Student: The target is an Imm50 family immunity protein from Streptomyces: MSASDWHRTLDHLGELGDLYETLPPLNLCDPFYVHFDEREESVTVGFTTTVEPSAPPPGWLENAVNTVEFYLLFSGVAEARVFGWGPAQAQHAGLAVKDGRVLATLGNPGTGVEFRARSVHVSKTRVYKAAVSP

The starting design is a 94-residue minibinder: SEVTLLFQIKYSIMFRFGPPGSGIIEVEVDRTVFKDDPDAEEKRKEAEELAEALAAVLEYPGFVVTVEHETVDDPDDPNKIIFRSIIDRYPKPN

Structure prediction before any mutation:
């Protein structure tokens, strides 16, 4: 499963499908948040991307919006593996379907987080202007 | 790191990553138990051990990793407490 085909693993695109005719490759999205939730047996991963939407929402240009923030909710997750987290400038994410399960990987070769889920969908999407740091 | 941590999701574990390339990470590990749980002390130790193991997995040259443990009341349920660990990774001072 390539980074540009990750939409095929999703049960539901949520509001991301309204913004993008073709979803940004997952490698152009930065993970900033991972929440393993025991009560929901779930993992939520938050991403940001500066890839411009093909269908920007109202106010995008007027308010100098430059960031899409979205969350993937992985359901039916019983366990996870953490084998580090490197300080690499780019962190990568991958989704694949294997044996009827979604395999999720975050990080870089030799470091990161992985887990398997029964399903995944986009649960929340926001757009905003991120402060530009010098 | 050669260390790999495999864990069952019995906790609320939240990772927040700093800006790309910074290497900054904050992790909050929460284990919620009833105040009268007869196994509360065992569950506290298990949660603290998981947090220490996560901290070890996050060690990286040039970075400081700290772990602090606390017990707080569950804001949503007066019959419960939360065993919380906060792990912070940040660059070593020059």
């Amino acid at each position: 499963m390539s980074a540009s085909d990750w939409h095929r693993t999703l049960d539901h695109l949520g509001e991301l499908g309204d913004l993008y005719e073709t979803l940004p490759p997952l490698n152009l999205c930065d993970p900033f948040y991972v929440h393993f939730d025991e009560r929901e047996e779930s993992v939520t991963v938050g991403f940001t991307t500066t890839v411009e939407p093909s269908a920007p929402p109202p106010g995008w240009l007027e308010n100098a919006v430059n960031t899409v923030e979205f969350y993937l909710l992985f359901s039916g997750v019983a366990e996870a593996r953490v084998f580090g987290w490197g300080p690499a400038q780019a962190q990568h994410a991958g989704l694949a379907v294997k044996d009827g399960r979604v395999l999720a990987t975050l990080g870089n070769p030799g470091t990161g987080v992985e887990f398997r889920a029964r399903s995944v969908h986009v649960s929340k999407t926001r757009v905003y202007k991120a402060a530009v740091s010098p | 790191s050669e260390v790999t941590l495999l864990f069952q999701i019995k906790y609320s574990i939240m990772f927040r990553f700093g800006p790309p390339g910074s290497g900054i990470i904050e992790v909050e590990v929460d284990r919620t138990v009833f105040k009268d749980d007869p196994d509360a002390e065992e569950k506290r130790k298990e949660a603290e051990e998981l947090a220490e193991a996560l901290a070890a997995v996050l060690e990286y040259p040039g970075f400081v990793v700290t772990v602090e443990h606390e017990t707080v009341d569950d804001p949503d349920d007066p019959n419960k407490i939360i065993f919380r660990s906060i792990i912070d990774r940040y660059p070593k001072p020059n």

Where do they meet?

Tutor: Two binder strands pair with target strands, one along Phe32 to Glu38, the other along Ala78 to Val82. A binder helix rests against target Val82 and Phe83, and other side chains reach the target loop at Trp85 and Pro87. All the structures here are models, and every binding outcome is computed from them rather than measured.

Student: Binder Arg16, on the second strand, lies against target Tyr33. How does the R16W mutant fare against the starting design?

Tutor: It is predicted to fare better, and becomes the running best. Trp16 also lies against Tyr33, where its broad ring probably fits well. The binder's first strand shifts by two residues too: Val3 replaces Leu5 in the backbone hydrogen bond with target Val82, and Glu2 replaces Thr4 beside target Arg81 and Phe83, forming a salt bridge with the arginine. Either change could contribute.

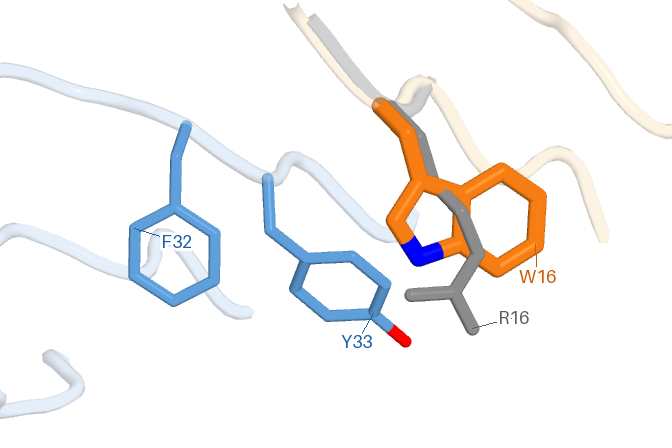
R16W beside target Phe32 and Tyr33, with the old side chain gray, the new one orange and target residues blue. Dashes in these pictures mark polar contacts in a single prediction; the text counts only contacts that most of the models share.

Student: Binder Pro20, in a loop, only grazes target Asp30. After P20R, is binding more or less avid?

Tutor: Apparently neither; predicted binding looks unchanged, so Pro20 stays. Arg20 forms a salt bridge with Asp30, but the cost of shedding water and restraining a long side chain may cancel the benefit.

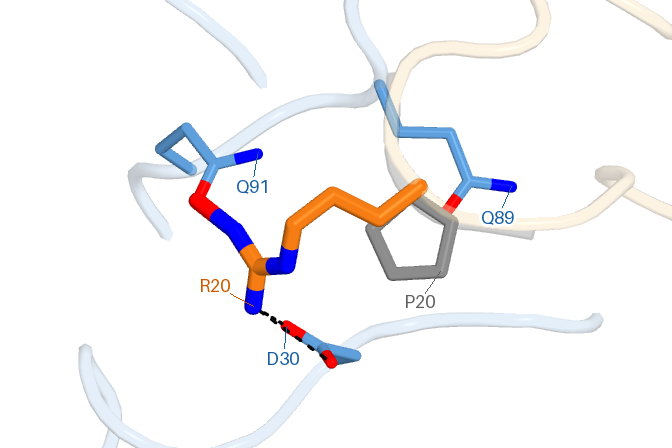
P20R with target Asp30, Gln89 and Gln91.

Student: Binder Ser12, on the second strand, hydrogen-bonds to target His35. Does S12N push affinity up or down?

Tutor: Down, in the prediction. Asn12 keeps that bond, but the first strand slips back to its original pairing, and Glu2 loses target Arg81 and Phe83. That may explain the drop, though why the strand moves is unclear.

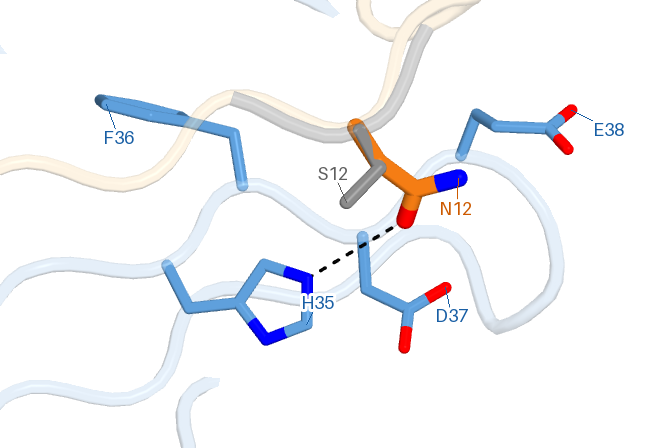
S12N with target His35, Phe36, Asp37 and Glu38.

Student: Binder Tyr11 holds target Glu38 through backbone hydrogen bonds and rests its ring on it. How does Y11M compare with the running best?

Tutor: About equally in the model, so the swap is left behind. Met11 loses the ring contact but keeps the hydrogen bonds, suggesting that the backbone does the main work here.

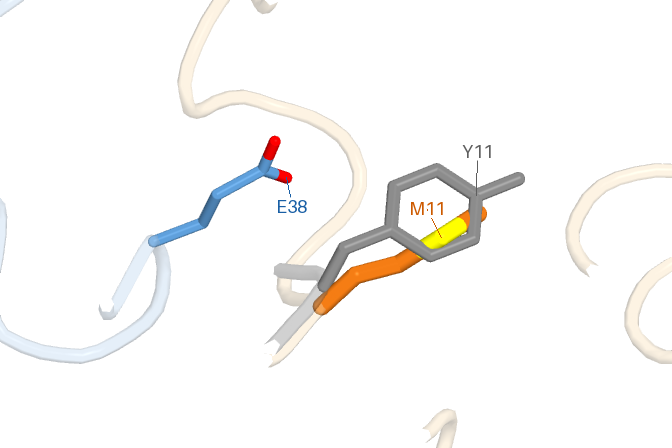
Y11M beside target Glu38.

Student: Binder Tyr60, in a loop, covers target Gly86 and Pro87. Does the Y60T mutant bind more or less avidly?

Tutor: Neither, by prediction, and Tyr60 remains. The smaller threonine still reaches Pro87, so the extra coverage of Gly86 seems dispensable.

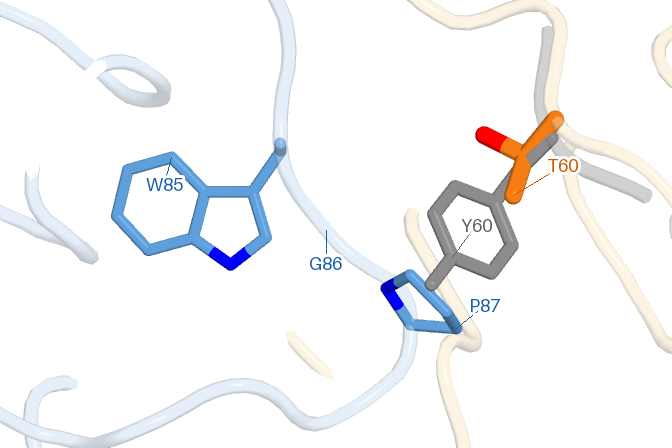
Y60T with target Trp85, Gly86 and Pro87.

Student: Binder Val3 pairs its backbone with target Val82. Which way does V3I move affinity?

Tutor: Neither way, the model suggests, so Val3 stays. Ile3 keeps the pairing and adds side-chain contact with Val82, while binder Gln8 and Ile9 gain backbone hydrogen bonds to target Glu38. Valine and isoleucine both favor strands, which may make them interchangeable here.

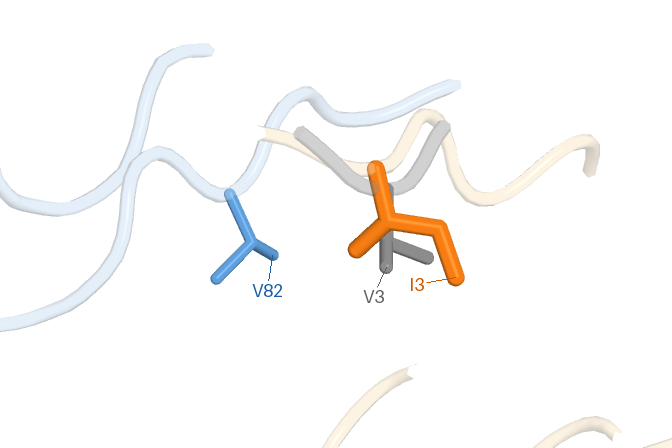
V3I beside target Val82.

Student: Binder Glu2 has that salt bridge with target Arg81 and leans on Phe83. How does E2N fare?

Tutor: It is predicted to fare worse. Asn2 leaves both partners and merely brushes target Gly110, while Leu5 takes back the Val82 pairing from Val3. The shorter, neutral side chain probably cannot hold the strand's end in place.

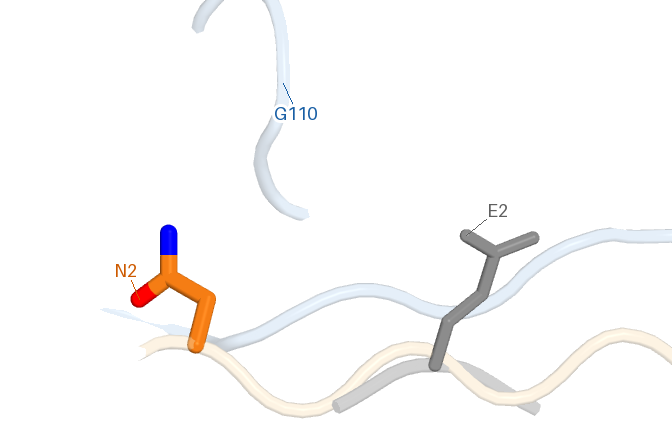
E2N near target Gly110, with the old binder laid onto the new pose.

Student: Starting again from Glu2 on Arg81 and Phe83, is binding more or less avid after E2Q?

Tutor: Predicted binding looks unchanged, and Glu2 is retained. Gln2 has no salt bridge, yet it still lies on Phe83 and the strand keeps its pairing. Taken with asparagine, this suggests that reach matters more than charge.

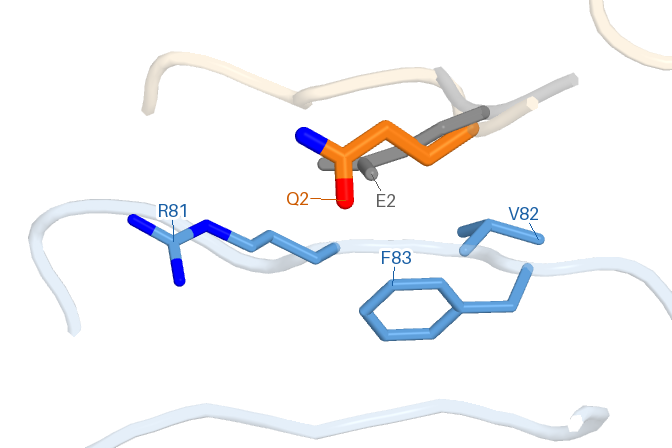
E2Q with target Arg81, Val82 and Phe83.

Student: Binder Lys80, on the fifth strand, sits near target Arg39, another positive charge. Does K80R send affinity up or down?

Tutor: In neither direction, as computed, so Lys80 stays. Arginine leaves the same like charges close together, presumably preserving any repulsion.

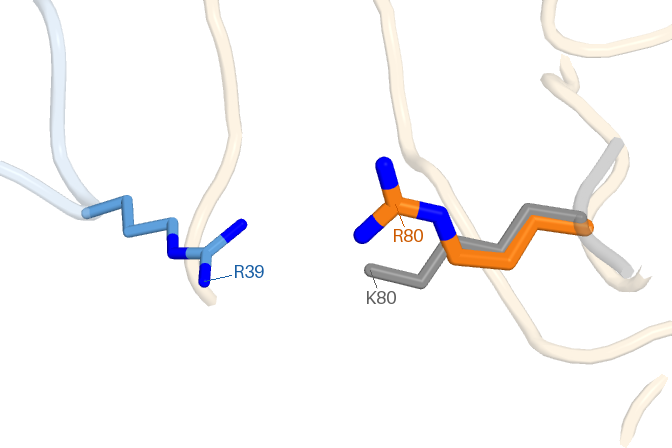
K80R near target Arg39.

Student: Back at binder Val3 and its backbone bond with target Val82, how does V3S compare?

Tutor: It fares worse in the prediction. Ser3 hardly meets the target, Leu5 reclaims Val82, and Glu2 loses Arg81 and Phe83. Serine is smaller, more polar and less inclined to form strands than valine or isoleucine, which likely undermines the shifted pairing.

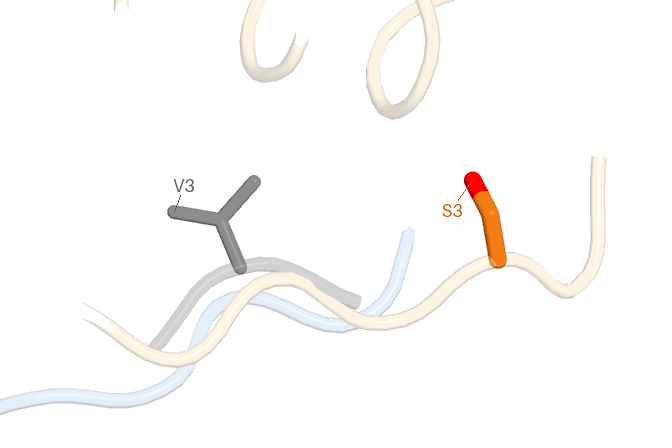
V3S with the old binder laid onto the new pose and no target residue close enough to be drawn.

Student: Binder Leu6, on the first strand, only skims target Glu38, Ala78 and Glu79. Does the L6K mutant bind more or less avidly?

Tutor: More avidly, the model suggests, and it becomes the running best, carrying Trp16 along. Lys6 forms a salt bridge with Glu79. Binder Gln8 and Ile9 also gain backbone bonds to Glu38, and Ile9 meets target Arg39. Those loop contacts appeared with V3I without benefit, so the likelier cause is replacing an underused hydrophobic side chain with a complementary charge.

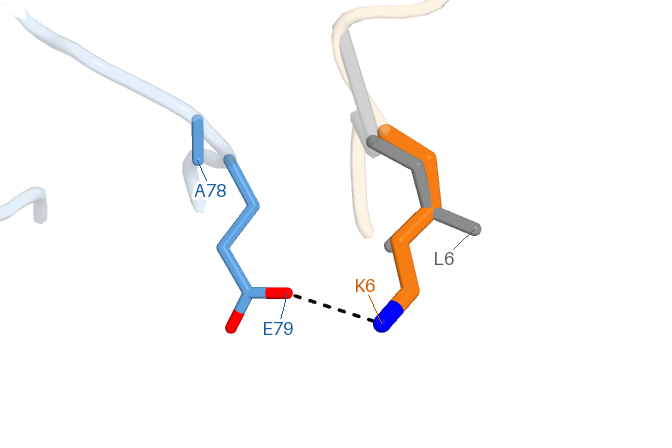
L6K with target Ala78 and Glu79.

Student: Binder Arg89, on the fifth strand, hydrogen-bonds to the backbone of target Trp85. Does R89D raise or lower affinity?

Tutor: It lowers predicted affinity. Asp89 makes no lasting target contact, and the backbone bond between binder Gly21 and target Ala88 disappears. Aspartate is short and cannot donate a hydrogen bond as arginine does, so the hold on this target loop probably loosens.

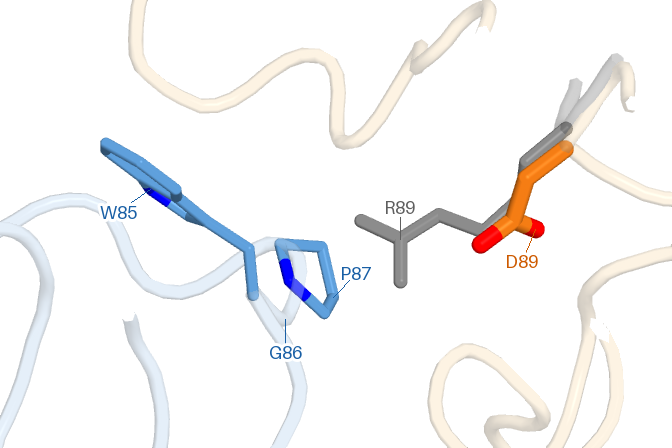
R89D with target Trp85, Gly86 and Pro87.

Student: Binder Phe7, in a loop, nestles among target Phe36, Glu38, Glu41, Val43, Val77, Ala78 and Glu79, with a backbone bond to Ala78. How does F7L fare?

Tutor: Far worse, according to the prediction. Leu7 keeps the backbone bond but loses Phe36, Glu41, Val43 and Glu79. The Lys6 salt bridge and Gly21's bond to target Ala88 go too. Leucine seems too small to fill a pocket that anchors the surrounding interface.

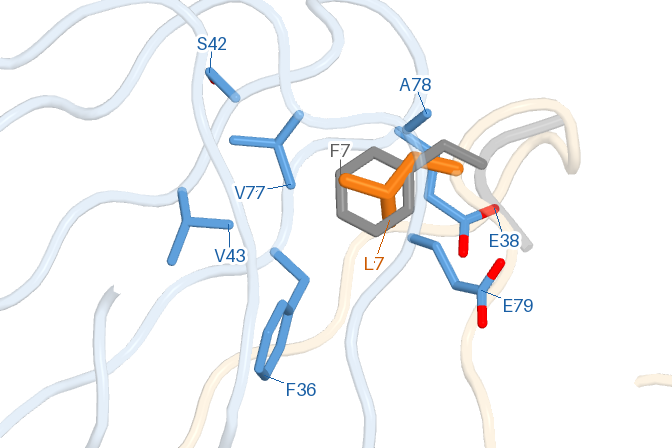
F7L among target Phe36, Glu38, Ser42, Val43, Val77, Ala78 and Glu79.

Student: Binder Lys10, in the same loop, hydrogen-bonds through its backbone to target Glu38. After K10N, is binding more or less avid?

Tutor: Apparently neither, in the model, so Lys10 stays. Asn10 only brushes Glu38 and Arg39. Binder Phe7 and Gln8 lose backbone bonds, while Thr4 and Phe7 gain contact with target Glu79 and Ala80, respectively. These changes may offset each other.

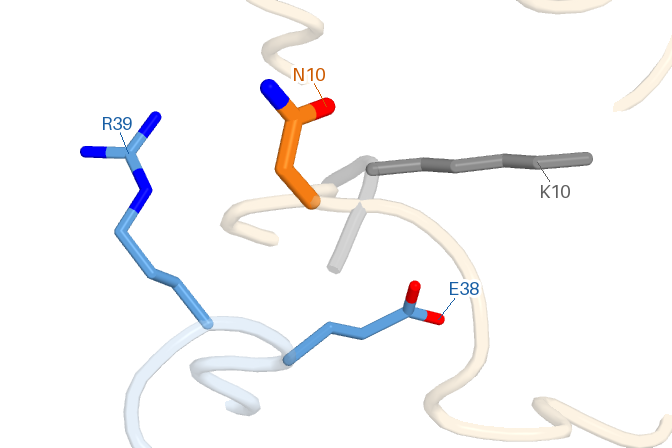
K10N with target Glu38 and Arg39.

Student: Returning to binder Phe7, in its pocket by target Phe36, Val43 and Val77, does F7W push affinity up or down?

Tutor: Down, as predicted here, though less steeply than leucine. Trp7 touches the same residues plus target Asp37 and Ala80, but its backbone bond with Ala78 is gone, as is the Lys6 salt bridge. The larger ring probably fills the pocket at the price of displacing its neighbors.

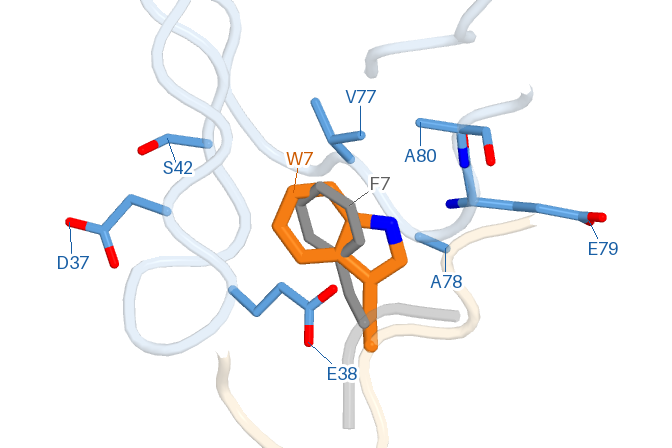
F7W among target Asp37, Glu38, Ser42, Val77, Ala78, Glu79 and Ala80.

Student: Binder Phe17, on the second strand, pairs its backbone with target Phe32 and presses against Phe32, Val34 and Trp85. How does F17M compare?

Tutor: It is predicted to fare about equally, so Phe17 is kept. Met17 preserves the pairing and the contacts with Phe32 and Trp85, trading Val34 for Pro31. A flexible hydrophobic chain appears sufficient on this patch.

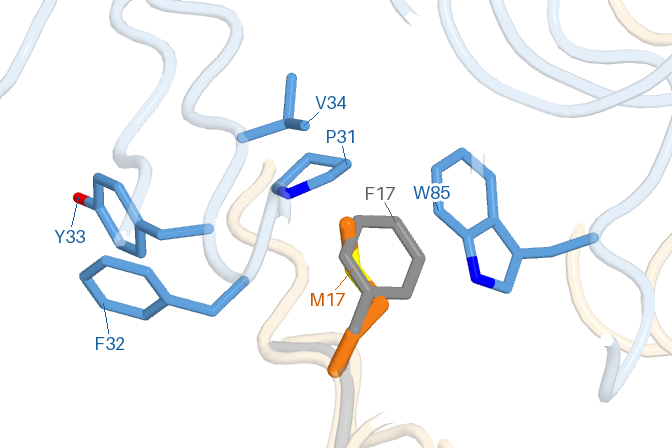
F17M with target Pro31, Phe32, Tyr33, Val34 and Trp85.

Student: Binder Val57, in the helix, rests on target Val82 and Phe83. Does the V57A mutant bind more or less avidly?

Tutor: Less avidly, the model suggests. Ala57 scarcely reaches them, and Gly21 again loses its bond to target Ala88. Removing two methyl groups probably leaves a gap under the helix.

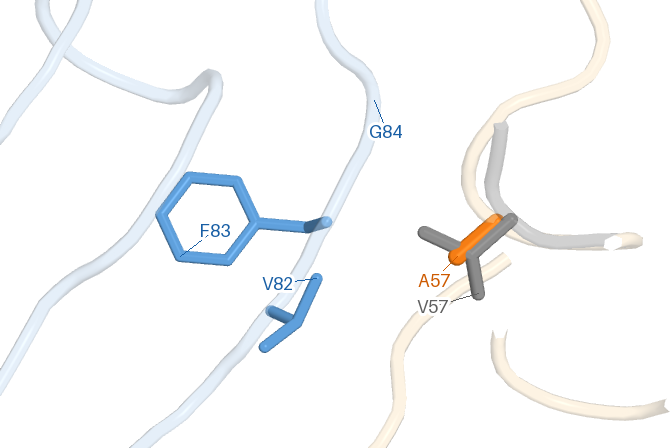
V57A with target Val82, Phe83 and Gly84.

Student: Which design is best overall?

Tutor: The one carrying R16W and L6K, which is predicted to bind far better than the start, with a confidently modelled interface: SEVTLKFQIKYSIMFWFGPPGSGIIEVEVDRTVFKDDPDAEEKRKEAEELAEALAAVLEYPGFVVTVEHETVDDPDDPNKIIFRSIIDRYPKPN

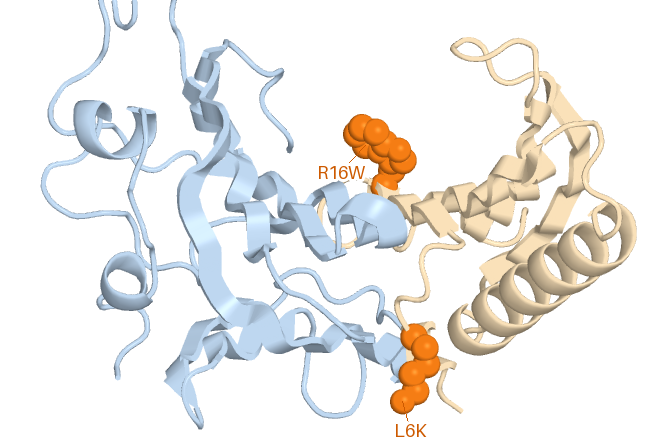
The whole final complex, with the target pale blue, the binder pale orange and the side chains that differ from the start as orange spheres.

Student: So what does this target want from a binder?

Tutor: The predictions favor backbone pairing along both target strands, with the binder's Val3 opposite target Val82. Binder position 3 suits valine or isoleucine, and position 2 suits glutamate or glutamine, long enough to lie on target Phe83. The most sensitive side chain tested is binder Phe7, whose pocket by target Phe36, Val43 and Val77 prefers phenylalanine to both a smaller and a larger replacement.

The models also favor binder Trp16 against target Tyr33, a positive Lys6 facing Glu79, Val57's hydrophobic bulk on Val82 and Phe83, and a long hydrogen-bond donor, Arg89, reaching the Trp85 backbone. Binder positions 10, 11, 17, 20, 60 and 80 each tolerate the one alternative tried.

They argue against asparagine at binder position 2 or 12 and serine at 3, all of which undo the shifted strand pairing, and against alanine at 57 or aspartate at 89. Extra contacts alone, even a salt bridge to target Asp30, need not improve predicted binding.